# Reading Mutations at a Nanobody Interface: DUF503 Domain-Containing Protein

The target is a DUF503 domain-containing protein from Anaerolineaceae, and the binder is a nanobody, numbered sequentially along the chain shown.

Target sequence: MVIGILTLHIEIPGCRSLKEKRSQIKPVLTRLHREFNLSTAELDLQDHRSQAVIGAALLTSDRNVAQASLMNVLTYFENHWPDLPVLQHQIELI

Starting binder sequence: EVQLVESGGGVVQPGGSLRLSCVASRIILSLLANAWYRQTPGNQRDWLATINTYDRLYYADSVKGRFTVSRDNAKNTVYLQMNSLRPEDTALYYCRDVFNDYWGQGTLVTVSS

Both the structures of the complexes and the verdicts on binding here are computed; nothing has been measured in a laboratory.

## Round 1: T53M

Q: Describe the change in predicted affinity resulting from T53M, a mutation in the binder's CDR2.

A: Predicted affinity rises. In the starting design, T53 pairs backbone to backbone with target L87, and its side chain also hydrogen-bonds to the L87 backbone. M53 gives up both bonds and rests against target Q88 instead. Nearby, binder Y54 trades its hydrogen bond to E78 for contact with Q88 and a bond to the H89 backbone. A longer, nonpolar side chain may cover this strand better than a small polar one, enough to offset the lost bonds. T53M becomes the running best.

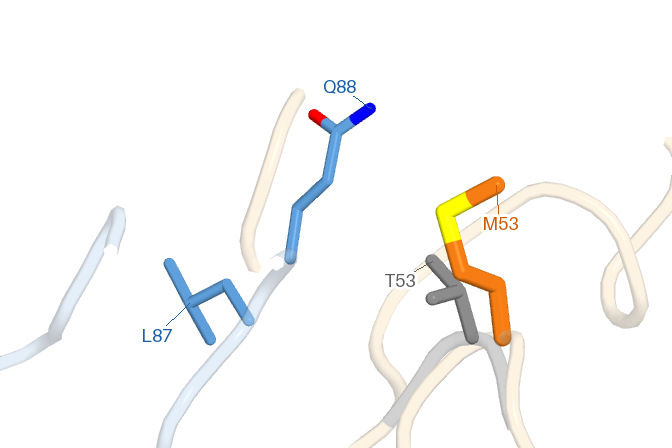
Close-up of T53M, with the old side chain in gray, the new one in orange and target residues L87 and Q88 in blue. These views use one predicted model apiece and draw its polar contacts as dashes; the text follows the consensus of the predictions, so the two can differ.

## Round 2: F99L

Q: Predict the consequence of F99L, in CDR3, for target engagement when it is added to the running best.

A: Probably stronger engagement. F99 lies against target H9 and L87. L99 keeps the L87 contact but drops the one with H9. Leucine is smaller than phenylalanine and still greasy, so it may suit L87 with less bulk, though the contacts alone don't show why the prediction improves. F99L joins T53M in the running best.

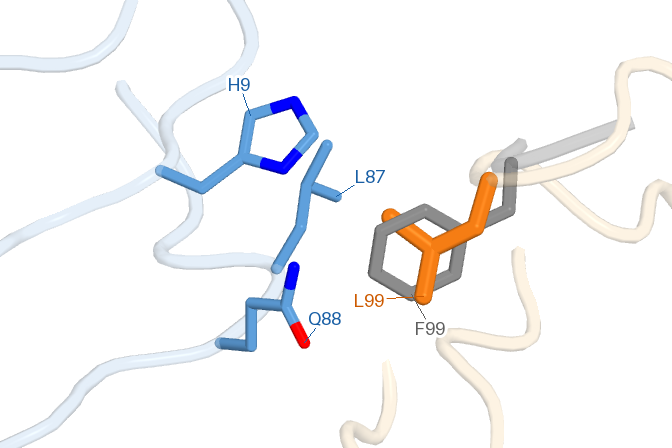
Close-up of F99L, with target residues H9, L87 and Q88.

## Round 3: A33I + Y54I

Q: So if I introduce A33I in CDR1 together with Y54I in CDR2, does binding go down?

A: Yes, it drops a long way in the prediction. Before the change, A33 sits against target L87, while Y54 covers Q88 and H89 and hydrogen-bonds to the H89 backbone. The double mutant has no reliable modelled placement, so its new contacts can't be read. Isoleucine is bulkier than alanine, and it lacks tyrosine's ring and hydroxyl; either change could hurt, and this pair can't separate them. The running best stays as it was.

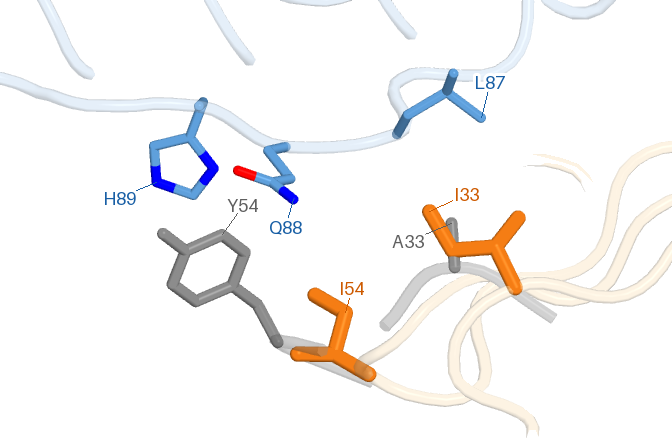
Close-up of A33I and Y54I, with target residues L87, Q88 and H89.

## Round 4: R56N

Q: Suppose someone swapped in R56N, in CDR2. Would that be an upgrade for binding?

A: No, a downgrade, and a large one by prediction. R56 forms a salt bridge with target E78 and also lies along L74, both on a helix. With N56, the model gives no dependable pose. Asparagine is shorter and uncharged, so it can't replace the salt bridge, which probably matters here. R56 is kept.

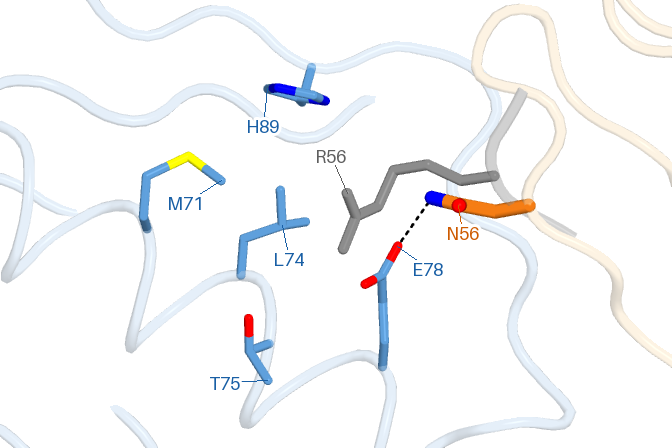
Close-up of R56N, with target residues M71, L74, T75, E78 and H89.

## Round 5: L99V

Q: Describe the change in predicted affinity resulting from L99V, a small trim in CDR3.

A: Predicted affinity falls sharply. L99 touches target L87, whereas V99 has no lasting contact with the target. Valine is nonpolar too, but shorter, which may be why it misses L87. Whether that one lost contact accounts for so large a fall is uncertain. The running best keeps L99.

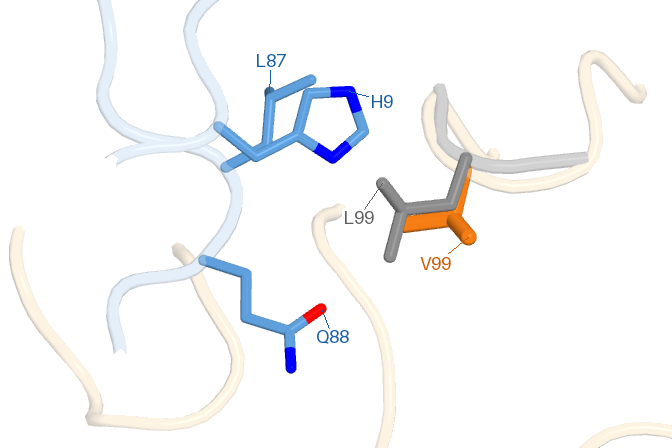
Close-up of L99V, with target residues H9, L87 and Q88.

## Round 6: R56P

Q: Predict the consequence of R56P, in CDR2, for target engagement.

A: Probably much weaker engagement. The arginine being replaced holds target E78 through a salt bridge and covers part of L74. The proline version can't be placed with confidence. Proline carries no charge, so the attraction to E78 is lost, and its rigid ring may also disturb the loop. The mutation is not carried forward.

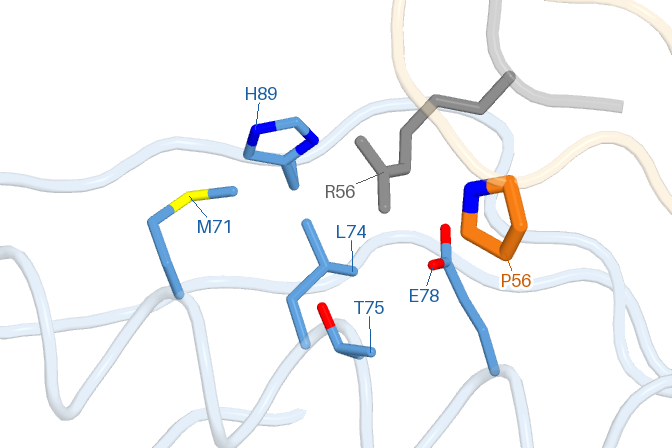
Close-up of R56P, laid onto the earlier design's pose, with target residues M71, L74, T75, E78 and H89.

## Round 7: Y58K

Q: So if I introduce Y58K, near the end of CDR2, does binding go down?

A: Yes, it drops heavily in the prediction. Y58 hydrogen-bonds to target E78 and lies against E78, P85 and V86. No trustworthy pose emerges for K58. Lysine's positive charge might seem welcome near E78, but it has no aromatic ring to spread over P85 and V86, and that loss may outweigh the charge. Y58 remains in the running best.

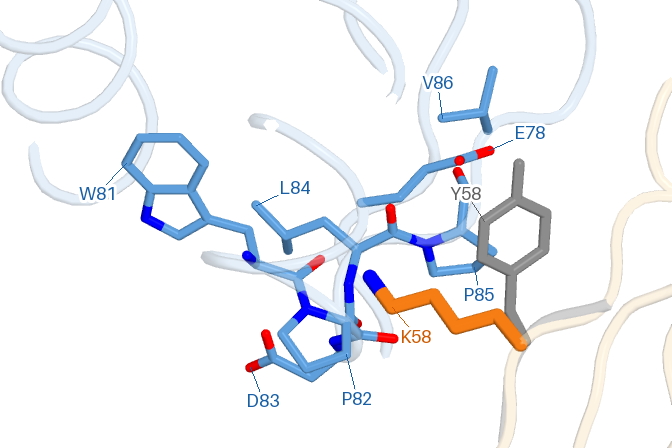
Close-up of Y58K, laid onto the earlier design's pose, with target residues including E78, P82, P85 and V86.

## Round 8: Y59N

Q: Suppose someone swapped in Y59N, beside Y58 in the binder. Would that be an upgrade for binding?

A: No, a marked downgrade by prediction. Y59 only grazes target P82, and N59 loses even that. The neighbor shifts too: Y58 gains a hydrogen bond to the V86 backbone but no longer lies against E78. Since Y59 does so little at the target directly, its large side chain may help hold the binder's own surface in shape. The running best is unchanged.

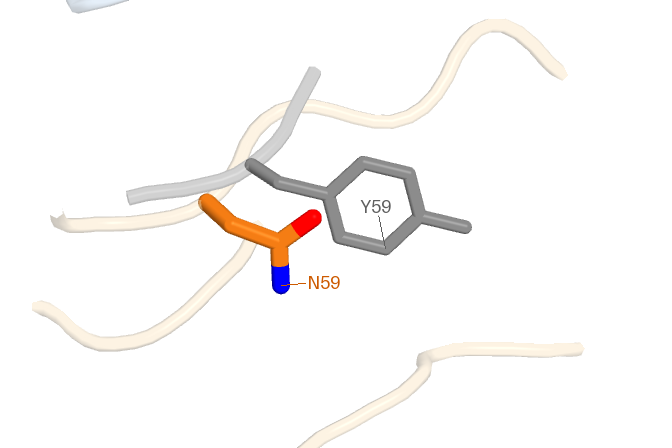
Close-up of Y59N, where no target residue is close enough to be drawn.

## Round 9: Y58F + L99M

Q: Describe the change in predicted affinity resulting from Y58F in CDR2 plus L99M in CDR3.

A: Predicted affinity falls by a wide margin. F58 still covers target P85 and V86 but loses both the hydrogen bond to E78 and the contact with it. M99 moves from L87 to Q88, and R56 no longer lies against E78. Phenylalanine lacks tyrosine's hydroxyl, which fits the lost hydrogen bond, but the two mutations come together, so the fall can't be pinned on either. Neither is kept.

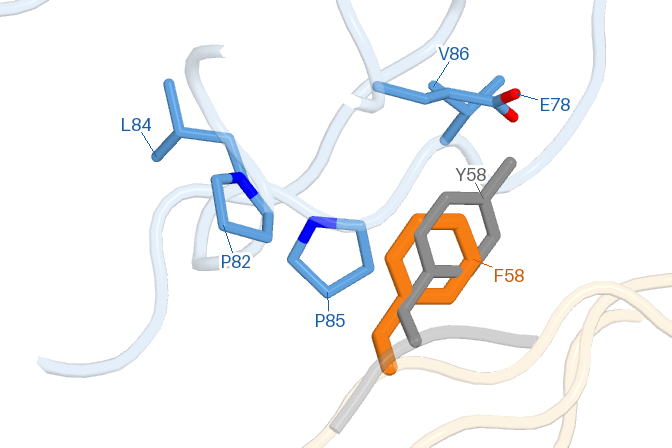
Close-up of Y58F, with target residues E78, P82, L84, P85 and V86.

## Round 10: Y54T

Q: Predict the consequence of Y54T, in CDR2, for target engagement.

A: Probably far weaker engagement. Y54 spreads over target Q88 and H89 and hydrogen-bonds to the H89 backbone. T54 yields no pose firm enough to interpret. Threonine can still hydrogen-bond, but it is small and has no ring, so it probably can't cover the same ground. The running best holds on to Y54.

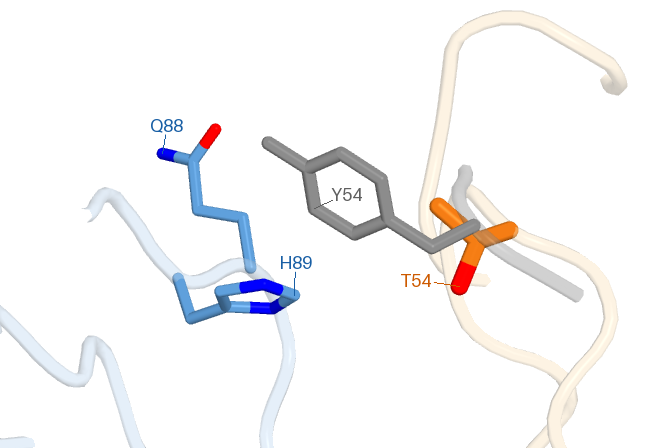
Close-up of Y54T, with target residues Q88 and H89.

## Round 11: Y59I

Q: So if I introduce Y59I, a greasy replacement in CDR2, does binding go down?

A: Yes, it drops steeply in the prediction. I59 loses the faint touch on target P82. Around it, W47 lets go of D83, and Y58 loses its contact with E78 while gaining a hydrogen bond to the V86 backbone. Isoleucine is nonpolar but has no aromatic ring, so bulk and grease alone may not replace what tyrosine does here. The mutation is dropped.

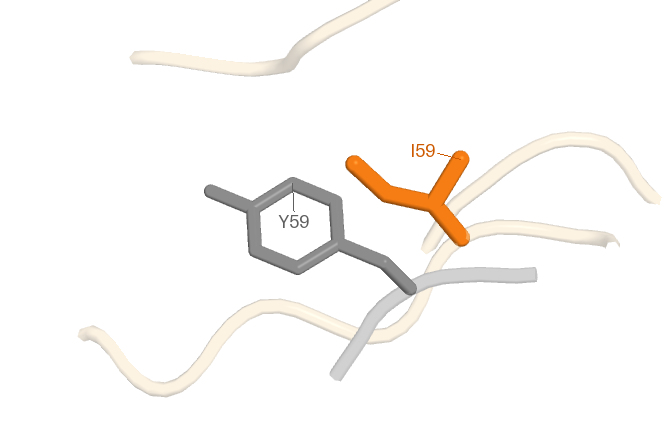
Close-up of Y59I, where no target residue is close enough to be drawn.

## Round 12: T50W + R56H

Q: Suppose someone swapped in T50W and R56H, both in CDR2. Would that be an upgrade for binding?

A: No, a severe downgrade by prediction. T50 is a small residue resting on target P85, and R56 makes the salt bridge to E78 while covering L74. The double mutant has no well-supported pose. Tryptophan is far larger than threonine, and histidine is shorter than arginine and often uncharged; both changes could do harm, and the round can't divide the blame. The running best stands.

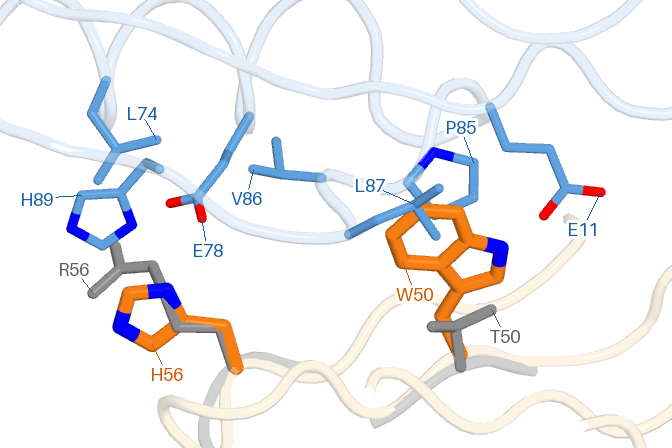
Close-up of T50W and R56H, laid onto the earlier design's pose, with target residues including L74, E78, P85 and L87.

## Round 13: Y54R

Q: Describe the change in predicted affinity resulting from Y54R, in CDR2.

A: Predicted affinity falls greatly, even though R54 makes plenty of contacts: a salt bridge with target E78, plus a hydrogen bond and packing with H89. What goes is the contact with Q88 and the bond to the H89 backbone. Elsewhere, W47 loses D83, and Y58 swaps its E78 contact for a bond to the V86 backbone. The flat aromatic ring may be worth more here than an added charge. Y54 stays.

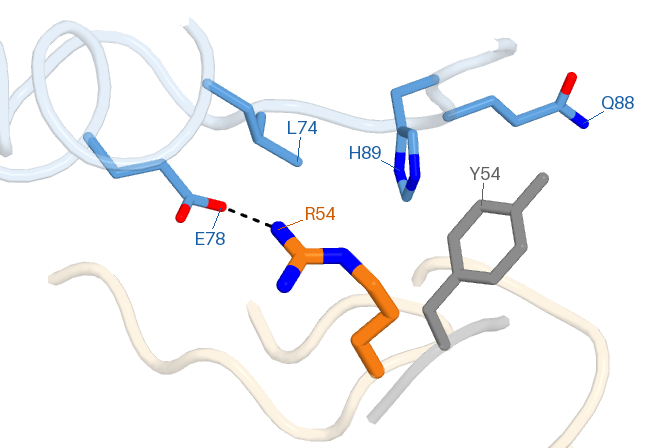
Close-up of Y54R, with target residues L74, E78, Q88 and H89.

## Round 14: R56K

Q: Predict the consequence of R56K, a charge-preserving mutation in CDR2, for target engagement.

A: Probably much weaker engagement. R56 has a salt bridge to target E78 and contact with L74; K56 only brushes E78. V98 gains a backbone hydrogen bond to Q51 and Y58 gains one to the V86 backbone, but W47 loses D83 and Y58 loses its packing on E78. Positive charge alone seems insufficient, perhaps because lysine lacks arginine's broad, flat end group. R56 is retained.

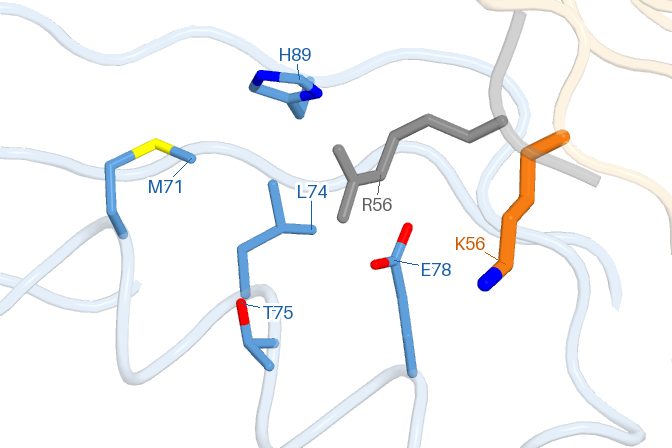
Close-up of R56K, with target residues M71, L74, T75, E78 and H89.

## Round 15: N52F

Q: So if I introduce N52F, in CDR2, does binding go down?

A: Yes, it drops far in the prediction. N52 hydrogen-bonds through its side chain to the backbone of target V86 and also rests on L87. F52 has no pose worth reading in detail. Phenylalanine is larger and can't make a side-chain hydrogen bond of that kind, so both size and lost polarity may count against it. The running best keeps N52.

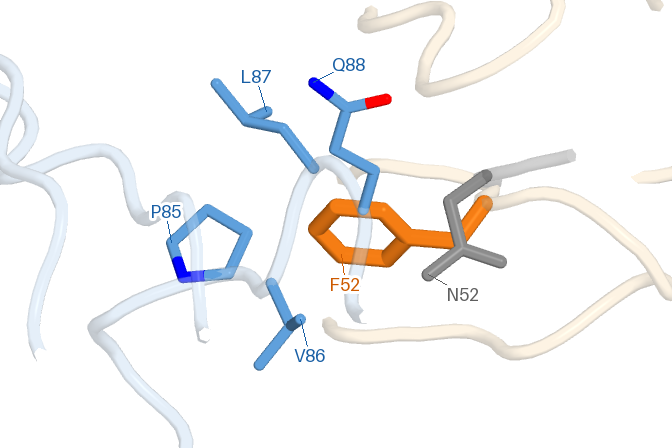
Close-up of N52F, laid onto the earlier design's pose, with target residues P85, V86, L87 and Q88.

## Round 16: R56A

Q: Suppose someone swapped in R56A, cutting the CDR2 side chain back to a stub. Would that be an upgrade for binding?

A: No, a major downgrade by prediction. The salt bridge to target E78 and the cover over L74 both depend on the arginine side chain. Alanine has neither the charge nor the length to restore them, and the model finds no convincing pose. The likely cost is the lost partner for E78. The mutation is set aside.

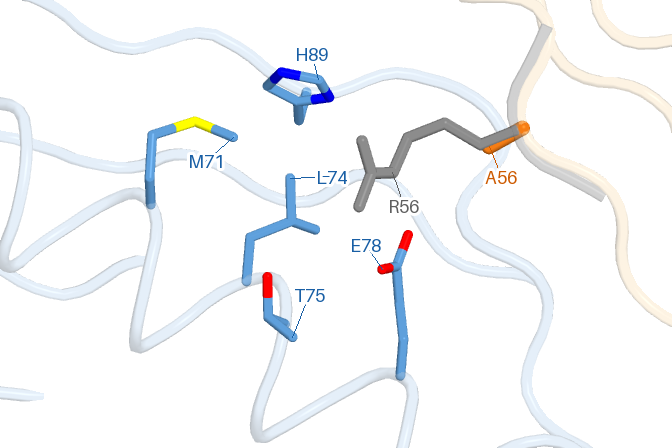
Close-up of R56A, laid onto the earlier design's pose, with target residues M71, L74, T75, E78 and H89.

## Round 17: L32S + Y54H

Q: Describe the change in predicted affinity resulting from L32S in CDR1 plus Y54H in CDR2.

A: Predicted affinity rises. Position 32 has no steady target contact before or after. H54 keeps what Y54 had: contact with target Q88 and H89 and a hydrogen bond to the H89 backbone. Histidine is also an aromatic ring that can hydrogen-bond, which may be why the footprint survives. The contacts don't explain the gain, and it can't be assigned to either mutation. Both enter the running best.

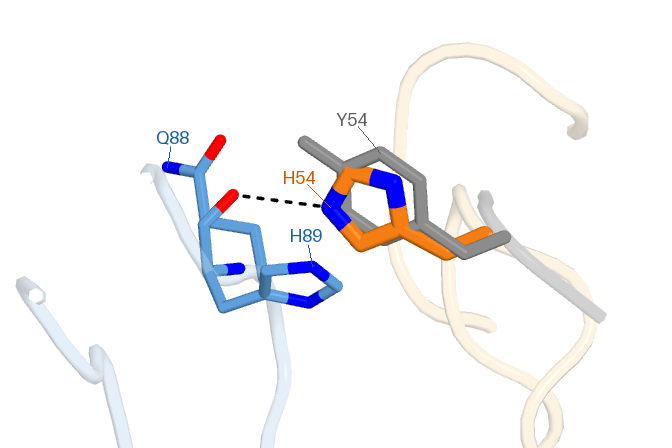
Close-up of Y54H, with target residues Q88 and H89.

## Round 18: N52K

Q: Predict the consequence of N52K, in CDR2, for target engagement.

A: Probably far weaker engagement. N52 bonds to the backbone of target V86 and touches L87, while K52 has no reliable modelled position. Lysine is polar, but it is longer and charged, so a compact, neutral side chain may be what this spot needs. The running best does not change.

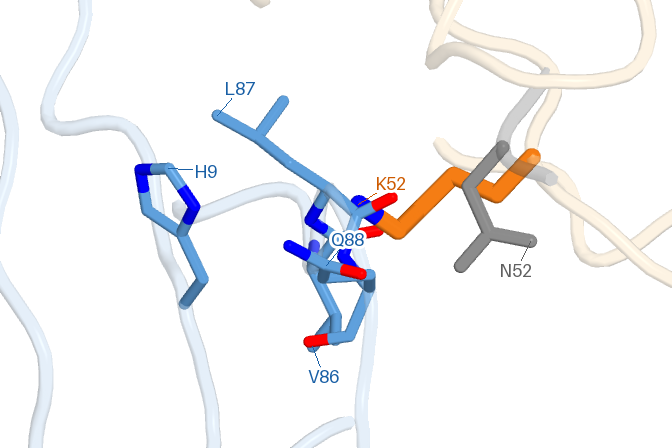
Close-up of N52K, laid onto the earlier design's pose, with target residues H9, V86, L87 and Q88.

## Round 19: L99T

Q: So if I introduce L99T, in CDR3, does binding go down?

A: No, it holds about steady in the prediction. L99 touches target L87, and T99 makes no lasting contact. Losing that touch costs little here, and the contacts don't explain why. With no gain to show, L99T is not carried forward.

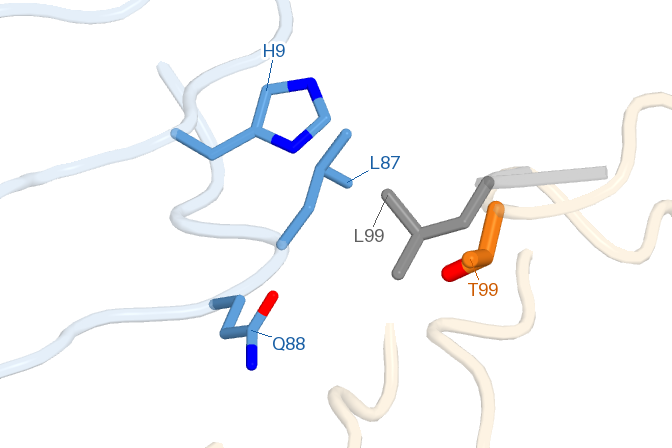
Close-up of L99T, with target residues H9, L87 and Q88.

## The Final Design

The overall best is the running best from round 17, carrying T53M + F99L + L32S + Y54H. Its predicted binding is far better than the starting design's.

Final binder sequence: EVQLVESGGGVVQPGGSLRLSCVASRIILSLSANAWYRQTPGNQRDWLATINMHDRLYYADSVKGRFTVSRDNAKNTVYLQMNSLRPEDTALYYCRDVLNDYWGQGTLVTVSS

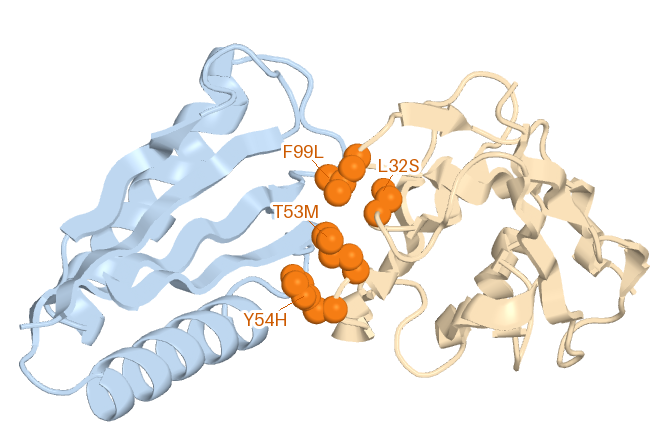
The whole final complex, with the target in pale blue, the binder in pale orange and the side chains that differ from the start as orange spheres.

## What This Target Wants from a Binder

The predictions favor a CDR2 that reaches both the target's E78 helix and its 85–89 stretch. Position 56 is the clearest case: keep arginine, which pairs with E78. Asparagine, proline, alanine and even lysine are all predicted to be far worse, and histidine fails alongside T50W.

At 58, keep tyrosine, which joins E78 to P85 and V86; lysine does badly, and phenylalanine does too, though only tested with L99M. At 59, keep tyrosine despite its slight contact, since asparagine and isoleucine both fail. At 52, favor compact, neutral asparagine over phenylalanine or lysine.

At 54, favor an aromatic ring that can also hydrogen-bond near Q88 and H89. Tyrosine works, and histidine is in the best design, though its gain is shared with L32S. Threonine and arginine are poor choices, and isoleucine fails in company with A33I. At 53, methionine is favored over threonine.

Position 99 is harder to read. Leucine beats phenylalanine and valine is far worse, yet threonine roughly matches leucine in the later design, so contact with L87 can't be the whole story. Avoid enlarging A33 or T50 without testing each change alone, because both were enlarged only in failed pairs.